Biochemist: The target is a carrier domain-containing protein from Methylococcales: MDMNKFAKDLLQQALHLDTDITSFNSATPLLGNLAELDSIGVVNVITLIEEQLDCTIEDDEINAEVFETFGSLVNFIQSKQSGYS

The starting antibody Fv is: VH: DVQLQESGPSLVKPSQTLSLTCSVTGDSVSNKDWSWIRKFPGNRLEYMGFVAIEGETHYNPSLKSRISITRDTSKNQYYLDLNSVTTEDTATYYCANGDYRYWGQGTLVTVSA VL: DIVLTQSPATLSVTPGNSVSLSCRASQSVKTNLHWYQQKSHESPRLLIKYASQSVSGIPSRFSGSGSGTDFTLSINSVETEDFGMYFCQQRLYDPITFGGGTKLEIK

Structure prediction before any mutation:
């Protein structure tokens, strides 16, 4: 599974993005730079990760570092996928 | 606005390599994910593969041994190479970005002896 | 591969009437199901993303619903420019796959 493609789809779906997300790379800033990623947006992203990977994410796993860049989000999702498989 | 245009031969002989070019305007080819899709006679669409913004490639397993997607930032183009074609590869070929929002007009390629 | 089965294969409608197009997946694709229109001699156009999300520039008469394996594209008050092919696409599982299409034609 290509985790970059998965994460782009996940962000676009969770945040209802109309913009072309295919321009995101690992350095793309998210929190504070993507208006749709507010406190509600963060909850929507986390909920969708849980739904798509059939996993549970605890509150102590969620911090600002997860959402700092697209790359950090991909790494977080990948860590949940590794524990799942 | 981003625009895509396919170019290449309209006729290719069996066993040869089908090579197509997608010319991109309105953005750099290095700034997006880019895909190739084809439509067979009878309206069946098939995803072929893509090249990611970081340069990694992903291919439909049905084409894995025969397909190559590359890009050239200096020409602002990306390419499809499909090896060892047969008449079953006759189709209209489309380039598109990775979320399928921007599509080229398509180019018909016929594989015939 | 995920198989997407579209029905009906052809749908004849008088302009002004409403229609629904079906897409069924061979296994759950959650909500990662997208709808495209393709008119003769044109490239596909994205109509609905993620089962039900609107796409900028697409008339509001187009709407989508469903999740899991069963999805519907609805067109309220079909207009003459709506005739053509309609395809569903899933992007959750590799490889990305498309449905076989529904032809919408004038009755």
């Amino acid at each position: 599974m290509d985790m970059n493609k998965f994460a782009k789809d996940l962000l676009q779906q969770a945040l209802h993005l109309d913009t072309d997300i295919t321009s995101f790379n690992s350095a793309t800033p998210l929190l504070g730079n993507l208006a749709e990623l507010d406190s509600i947006g963060v909850v929507n992203v986390i909920t969708l990760i849980e739904e798509q990977l059939d996993c549970t994410i605890e509150d102590d796993e969620i911090n600002a570092e997860v959402f700092e860049t697209f790359g950090s989000l991909v790494n977080f999702i990948q860590s949940k996928q590794s524990g799942y498989s | 606005d981003v625009q895509l245009q396919e170019s290449g031969p309209s006729l290719v002989k069996p066993s040869q390599t089908l090579s197509l070019t997608c010319s991109v305007t309105g953005d750099s080819v290095s700034n997006k994910d880019w895909s190739w899709i084809r439509k067979f006679p009878g309206n069946r669409l098939e995803y072929m593969g893509f090249v990611a913004i970081e340069g990694e490639t992903h291919y439909n397993p049905s084409l894995k041994s025969r397909i190559s997607i590359t890009r050239d930032t200096s020409k602002n183009q990306y390419y499809l190479d499909l090896n060892s074609v047969t008449t079953e590869d006759t189709a209209t070929y489309y380039c598109a970005n990775g979320d399928y929002r921007y599509w080229g007009q398509g180019t018909l390629v016929t594989v015939s002896a | 591969d995920i198989v997407l089965t579209q029905s009906p294969a052809t749908l004849s409608v008088t302009p002004g009437n409403s229609v629904s197009l079906s897409c069924r997946a061979s296994q759950s694709v959650k909500t990662n199901l997208h709808w495209y229109q393709q008119k003769s001699h044109e490239s596909p156009r994205l109509l609905i993303k993620y089962a039900s999300q609107s796409v900028s520039g697409i008339p509001s008469r187009f709407s989508g619903s469903g999740s899991g394996t069963d999805f519907t594209l609805s067109i309220n008050s079909v207009e003459t420019e709506d005739f053509g092919m309609y395809f569903c696409q899933q992007r959750l599982y590799d490889p990305i796959t498309f449905g076989g299409g529904t032809k919408l034609e004038i009755k």

Structural biologist: Every structure and outcome here is a model's prediction, with nothing measured at the bench.

Biochemist: Numbering each chain sequentially, what do L:S54Q and L:L92N do?

Structural biologist: L:S54 in CDR-L2 grazes target D18, and L:L92 in CDR-L3 grazes target F6 and Q52. The pair gives a large predicted loss, with no reliable pose. Polar asparagine may suit F6 poorly, but neither mutation is isolated.

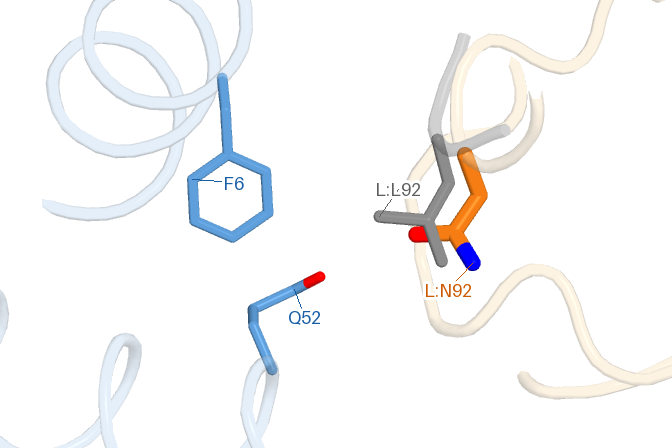
L:L92N overlaid on the parent pose near target F6 and Q52, with the old side chain gray, the new orange and target residues blue. These views use one predicted model apiece and draw its polar contacts as dashes; the text follows the consensus of the predictions, so the two can differ.

Biochemist: What about H:G98D with H:D99F, in CDR-H3?

Structural biologist: H:G98 brushes target T22, while H:D99 hydrogen-bonds to target Q12, rests against T22 and sits near the like-charged D20. Predicted affinity falls sharply, and the model cannot place the antibody confidently. Crowding or losing the Q12 bond could be responsible.

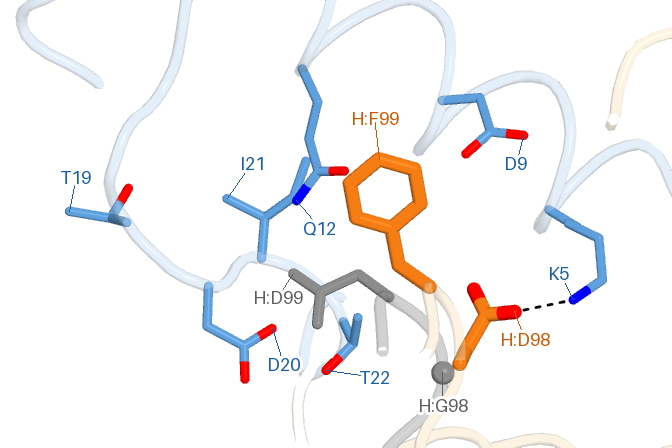
H:G98D and H:D99F with target Q12, D20 and T22.

Biochemist: And L:Y50E, L:Q53H and L:L92A together?

Structural biologist: In CDR-L2, L:Y50 lies against target D9, Q12 and Q13, hydrogen-bonding to the first two. L:Q53 bonds to target H16 and the Q13 backbone, and L:L92 grazes F6 and Q52. Computed binding goes far down, leaving no dependable pose. Replacing a ring with an acid beside D9 is one plausible cause.

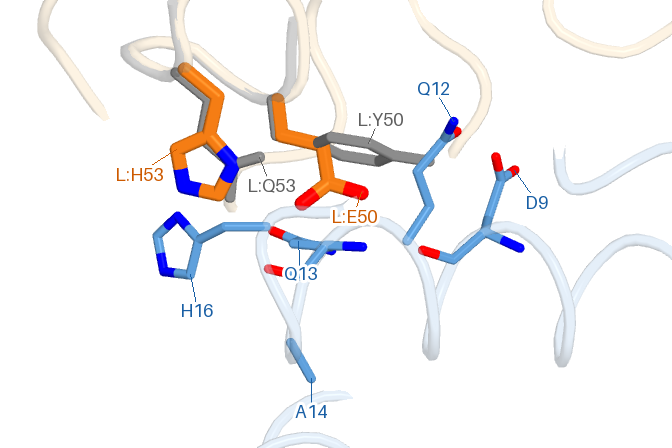
L:Y50E and L:Q53H overlaid on the parent pose near target D9, Q12, Q13 and H16.

Biochemist: How does H:N31Y fare?

Structural biologist: This CDR-H1 asparagine only skims target T22 and S23. Tyrosine is predicted to impair binding severely, and the pose becomes uncertain. Such faint contacts don't explain the result.

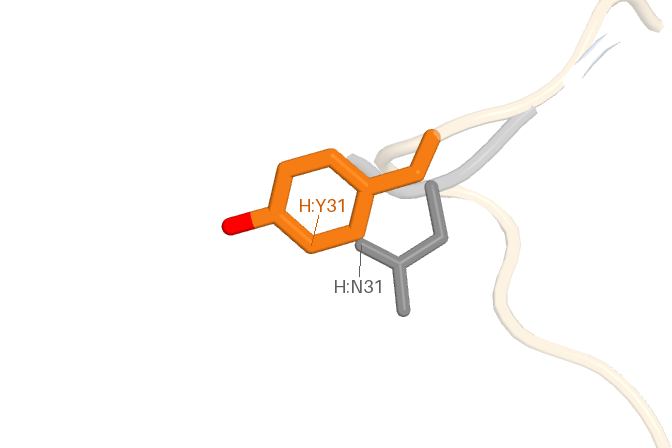
H:N31Y, with no target residue close enough to be drawn.

Biochemist: What happens with L:T31H and L:R91N?

Structural biologist: L:T31 in CDR-L1 hydrogen-bonds to target Q13. L:R91 in CDR-L3 forms a salt bridge with target D9 and a backbone hydrogen bond to K5. The predicted loss is large, with no trustworthy pose. Asparagine cannot supply the charge for that bridge, though the histidine may also contribute.

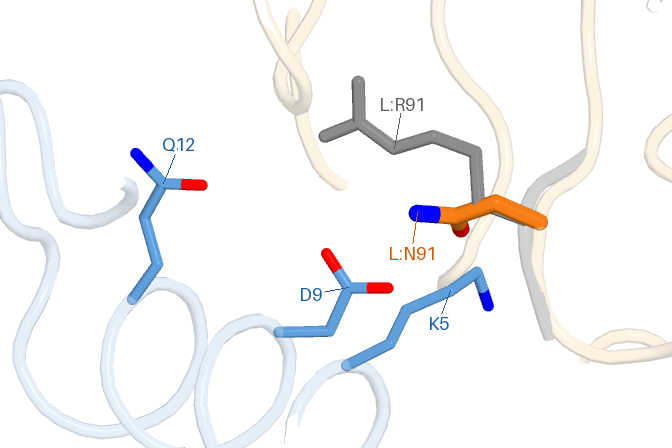
L:R91N overlaid on the parent pose near target K5, D9 and Q12.

Biochemist: And H:K32R with L:A51V?

Structural biologist: H:K32 in CDR-H1 leans on target D20 and T22, forming a salt bridge with D20. L:A51 in CDR-L2 has no consistent target contact. Predicted affinity rises, so both enter the parent sequence. Arginine keeps the lysine's contacts, valine adds none, and a bridge from L:K49 to target D18 disappears. Arginine's broad charged group may suit D20, but the contacts don't account for the gain.

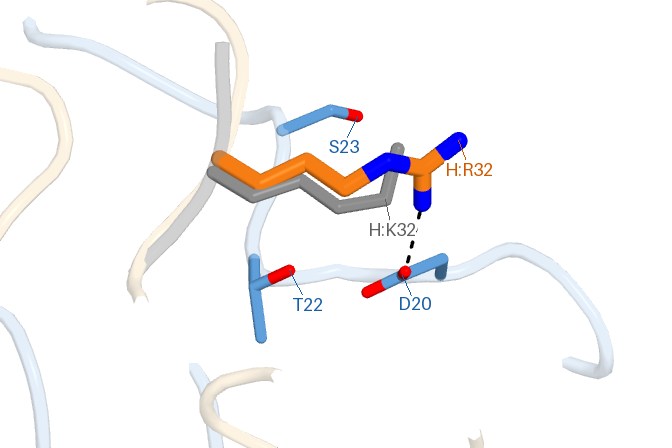
H:K32R with target D20, T22 and S23.

Biochemist: What does L:D94K do to this new parent?

Structural biologist: L:D94 in CDR-L3 lightly touches target D2 and K5. Reversing its charge is predicted to diminish binding greatly, and no convincing pose emerges. The new lysine may repel K5.

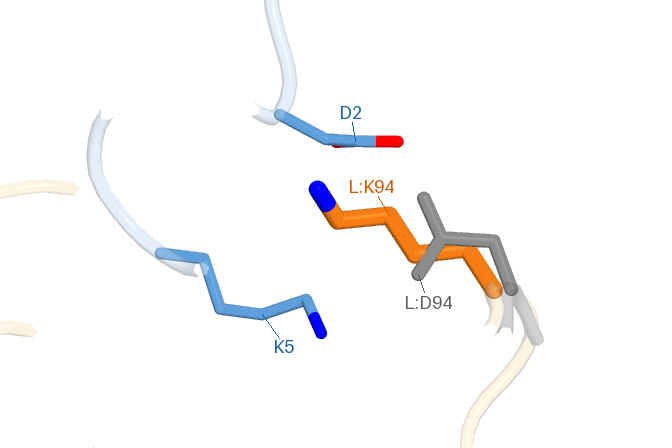
L:D94K overlaid on the parent pose near target D2 and K5.

Biochemist: How about L:R91E?

Structural biologist: The arginine holds target D9 by a salt bridge and K5 by a backbone bond. Computed binding goes down. Glutamate instead packs against K5 and pairs with its charge, and the pose shifts. H:D33 loses its bridge to target K8 and its backbone bond to T22, and ends up near the like-charged D2. New hydrogen bonds to target T22 and S26 apparently cannot compensate.

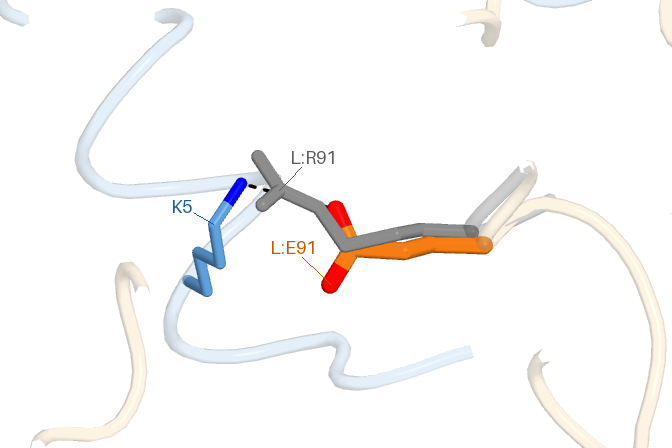
L:R91E near target K5, with the old binder overlaid on the new pose.

Biochemist: What comes of H:D33L with H:G98R?

Structural biologist: H:D33 in CDR-H1 pairs with target K8 and lies against T22, bonding backbone to backbone. H:G98 brushes T22 too. This design brings a steep predicted loss and no reliable pose. Leucine cannot pair with K8, and arginine may not fit where glycine sits.

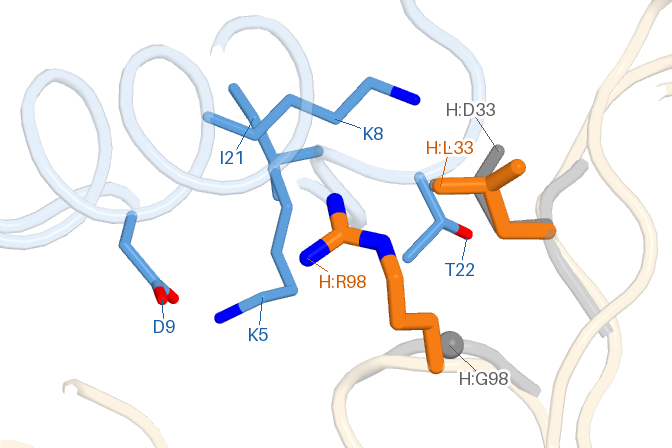
H:D33L and H:G98R overlaid on the parent pose near target K8 and T22.

Biochemist: And H:D33S with H:R101N?

Structural biologist: Alongside H:D33's contacts with target K8 and T22, H:R101 in CDR-H3 holds target D18 through a salt bridge and a bond to its backbone. Predicted affinity drops heavily, and the placement is uncertain. Removing two charge pairs at once is the likely reason.

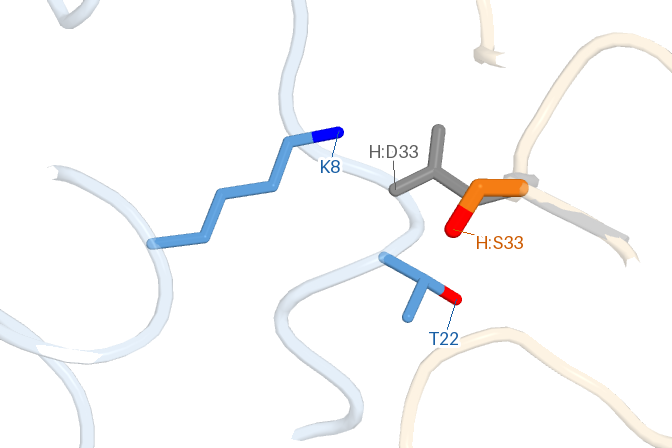
H:D33S overlaid on the parent pose near target K8 and T22.

Biochemist: What does L:Q53T do alone?

Structural biologist: The glutamine rests on target H16, hydrogen-bonding to it and to the Q13 backbone. Threonine is predicted to impair binding badly, with no well-defined pose. It is probably too short to bridge both partners, so polarity alone seems insufficient.

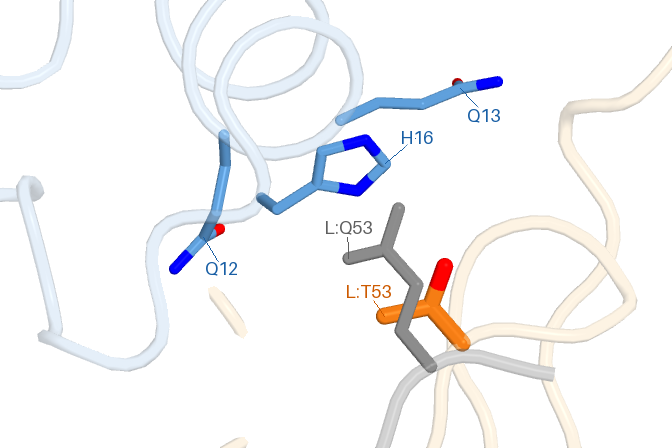
L:Q53T with target Q12, Q13 and H16.

Biochemist: How do H:I53V, H:Y100F and L:L92F fare?

Structural biologist: H:I53 in CDR-H2 lies against target S23, F24 and N25. H:Y100 in CDR-H3 makes no lasting target contact, and L:L92 grazes F6 and Q52. The result is a predicted gain, and all three join the parent sequence.

L:F92 now packs against F6 and Q52, H:V53 retains only N25, and H:F100 stays clear of the target. H:E54 gains a hydrogen bond to target S26 and L:K49 regains its D18 bridge, while H:R32 loses its packing against T22. Aromatic contact with F6 is an appealing explanation, but the credit cannot be divided.

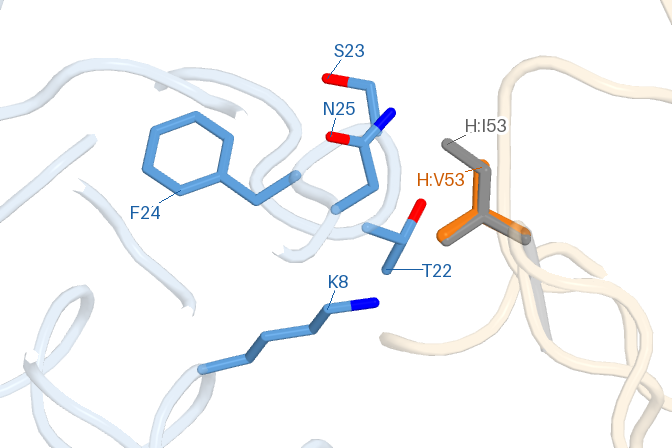
H:I53V with target S23, F24 and N25.

Biochemist: What about H:E54R with L:V55L?

Structural biologist: H:E54 in CDR-H2 rests on target N25 and hydrogen-bonds to S26, including its backbone. L:V55 in CDR-L2 skims target D18. Computed binding goes down steeply, without a credible pose. Arginine's side chain cannot accept hydrogen bonds as glutamate's does, which may be the trouble, although the leucine is not tested separately.

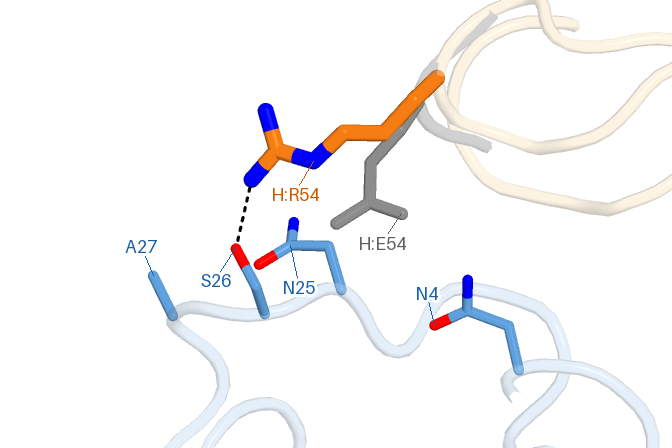
H:E54R with target N25 and S26.

Biochemist: And H:R101I?

Structural biologist: The arginine engages both the charge and the backbone of target D18. Predicted affinity falls. Isoleucine makes no stable target contact, suggesting that this acidic loop needs a long, positive partner.

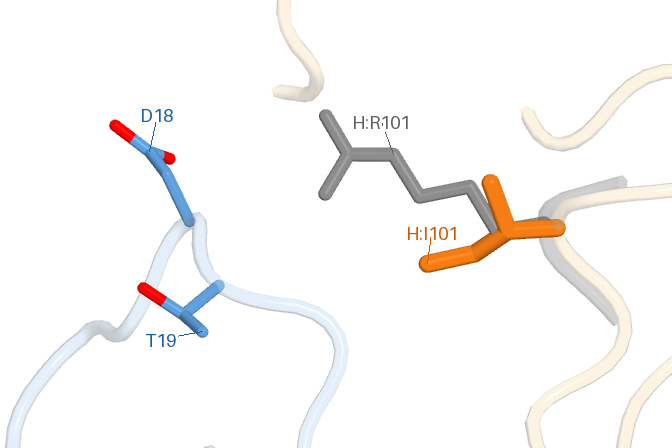
H:R101I with target D18 and T19.

Biochemist: What happens with L:Y50F?

Structural biologist: The tyrosine covers target D9, Q12 and Q13 and hydrogen-bonds to D9 and Q12. Phenylalanine is predicted to boost binding and enters the parent sequence. It keeps the packing but none of those bonds. The ring seems to be what matters, consistent with the loss in the design containing L:Y50E. The hydroxyl's bonds may not repay the cost of shedding water.

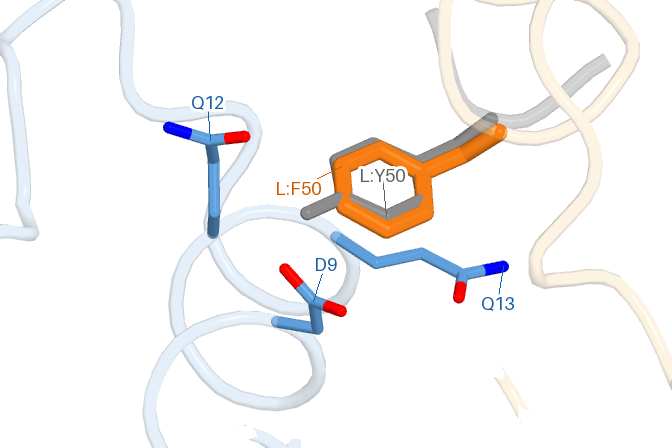
L:Y50F with target D9, Q12 and Q13.

Biochemist: And H:D33I with L:R91N?

Structural biologist: H:D33 engages target K8 and T22, and L:R91 engages D9 and K5. A large predicted loss follows, with no dependable pose. Neither replacement is charged, so giving up both salt bridges probably explains it.

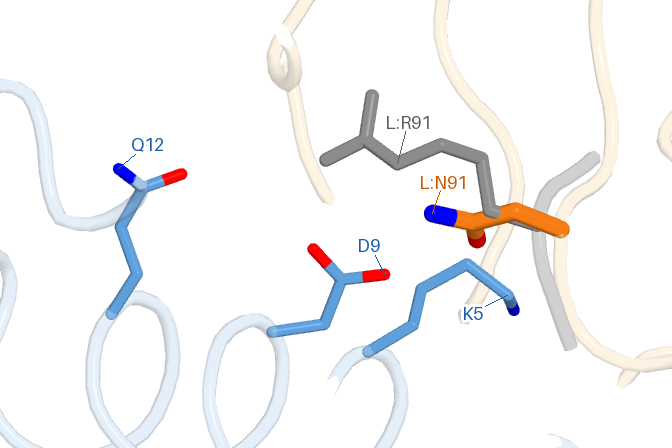
L:R91N overlaid on the parent pose near target K5, D9 and Q12.

Biochemist: Which design comes out best?

Structural biologist: The one carrying H:K32R, H:I53V, H:Y100F, L:Y50F, L:A51V and L:L92F. It has a confidently modelled interface and a large predicted gain over the start.

Its sequence is: VH: DVQLQESGPSLVKPSQTLSLTCSVTGDSVSNRDWSWIRKFPGNRLEYMGFVAVEGETHYNPSLKSRISITRDTSKNQYYLDLNSVTTEDTATYYCANGDFRYWGQGTLVTVSA VL: DIVLTQSPATLSVTPGNSVSLSCRASQSVKTNLHWYQQKSHESPRLLIKFVSQSVSGIPSRFSGSGSGTDFTLSINSVETEDFGMYFCQQRFYDPITFGGGTKLEIK

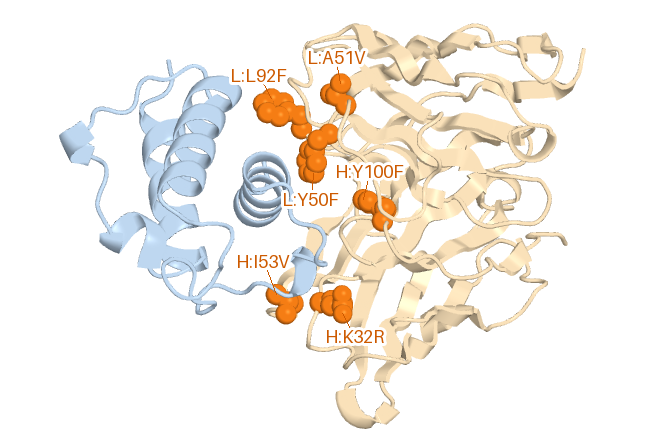
The final complex, with the target pale blue, the binder pale orange and side chains that differ from the start as orange spheres.

Biochemist: So what does this target want from a binder?

Structural biologist: The predictions favor complementary charges: positive side chains at L:91, H:101 and H:32 for target D9, D18 and D20, and aspartates at L:94 and H:33 for target K5 and K8. Single mutations support L:R91, H:R101 and L:D94, while H:D33 is only ever changed alongside another residue.

They also favor phenylalanine at L:50, against the target helix bearing D9, Q12 and Q13, and glutamine at L:53, reaching Q13 and H16. With less certainty, they favor an aromatic ring at L:92 beside target F6, and hydrogen-bond acceptors at H:54 and H:99 for target S26 and Q12.

Avoid reversing or removing the paired charges, shortening L:Q53, or putting bulky side chains at H:31 or, more tentatively, H:98. Every predicted gain comes from conservative mutations that preserve charge, though even a modest change such as L:Q53T can be costly.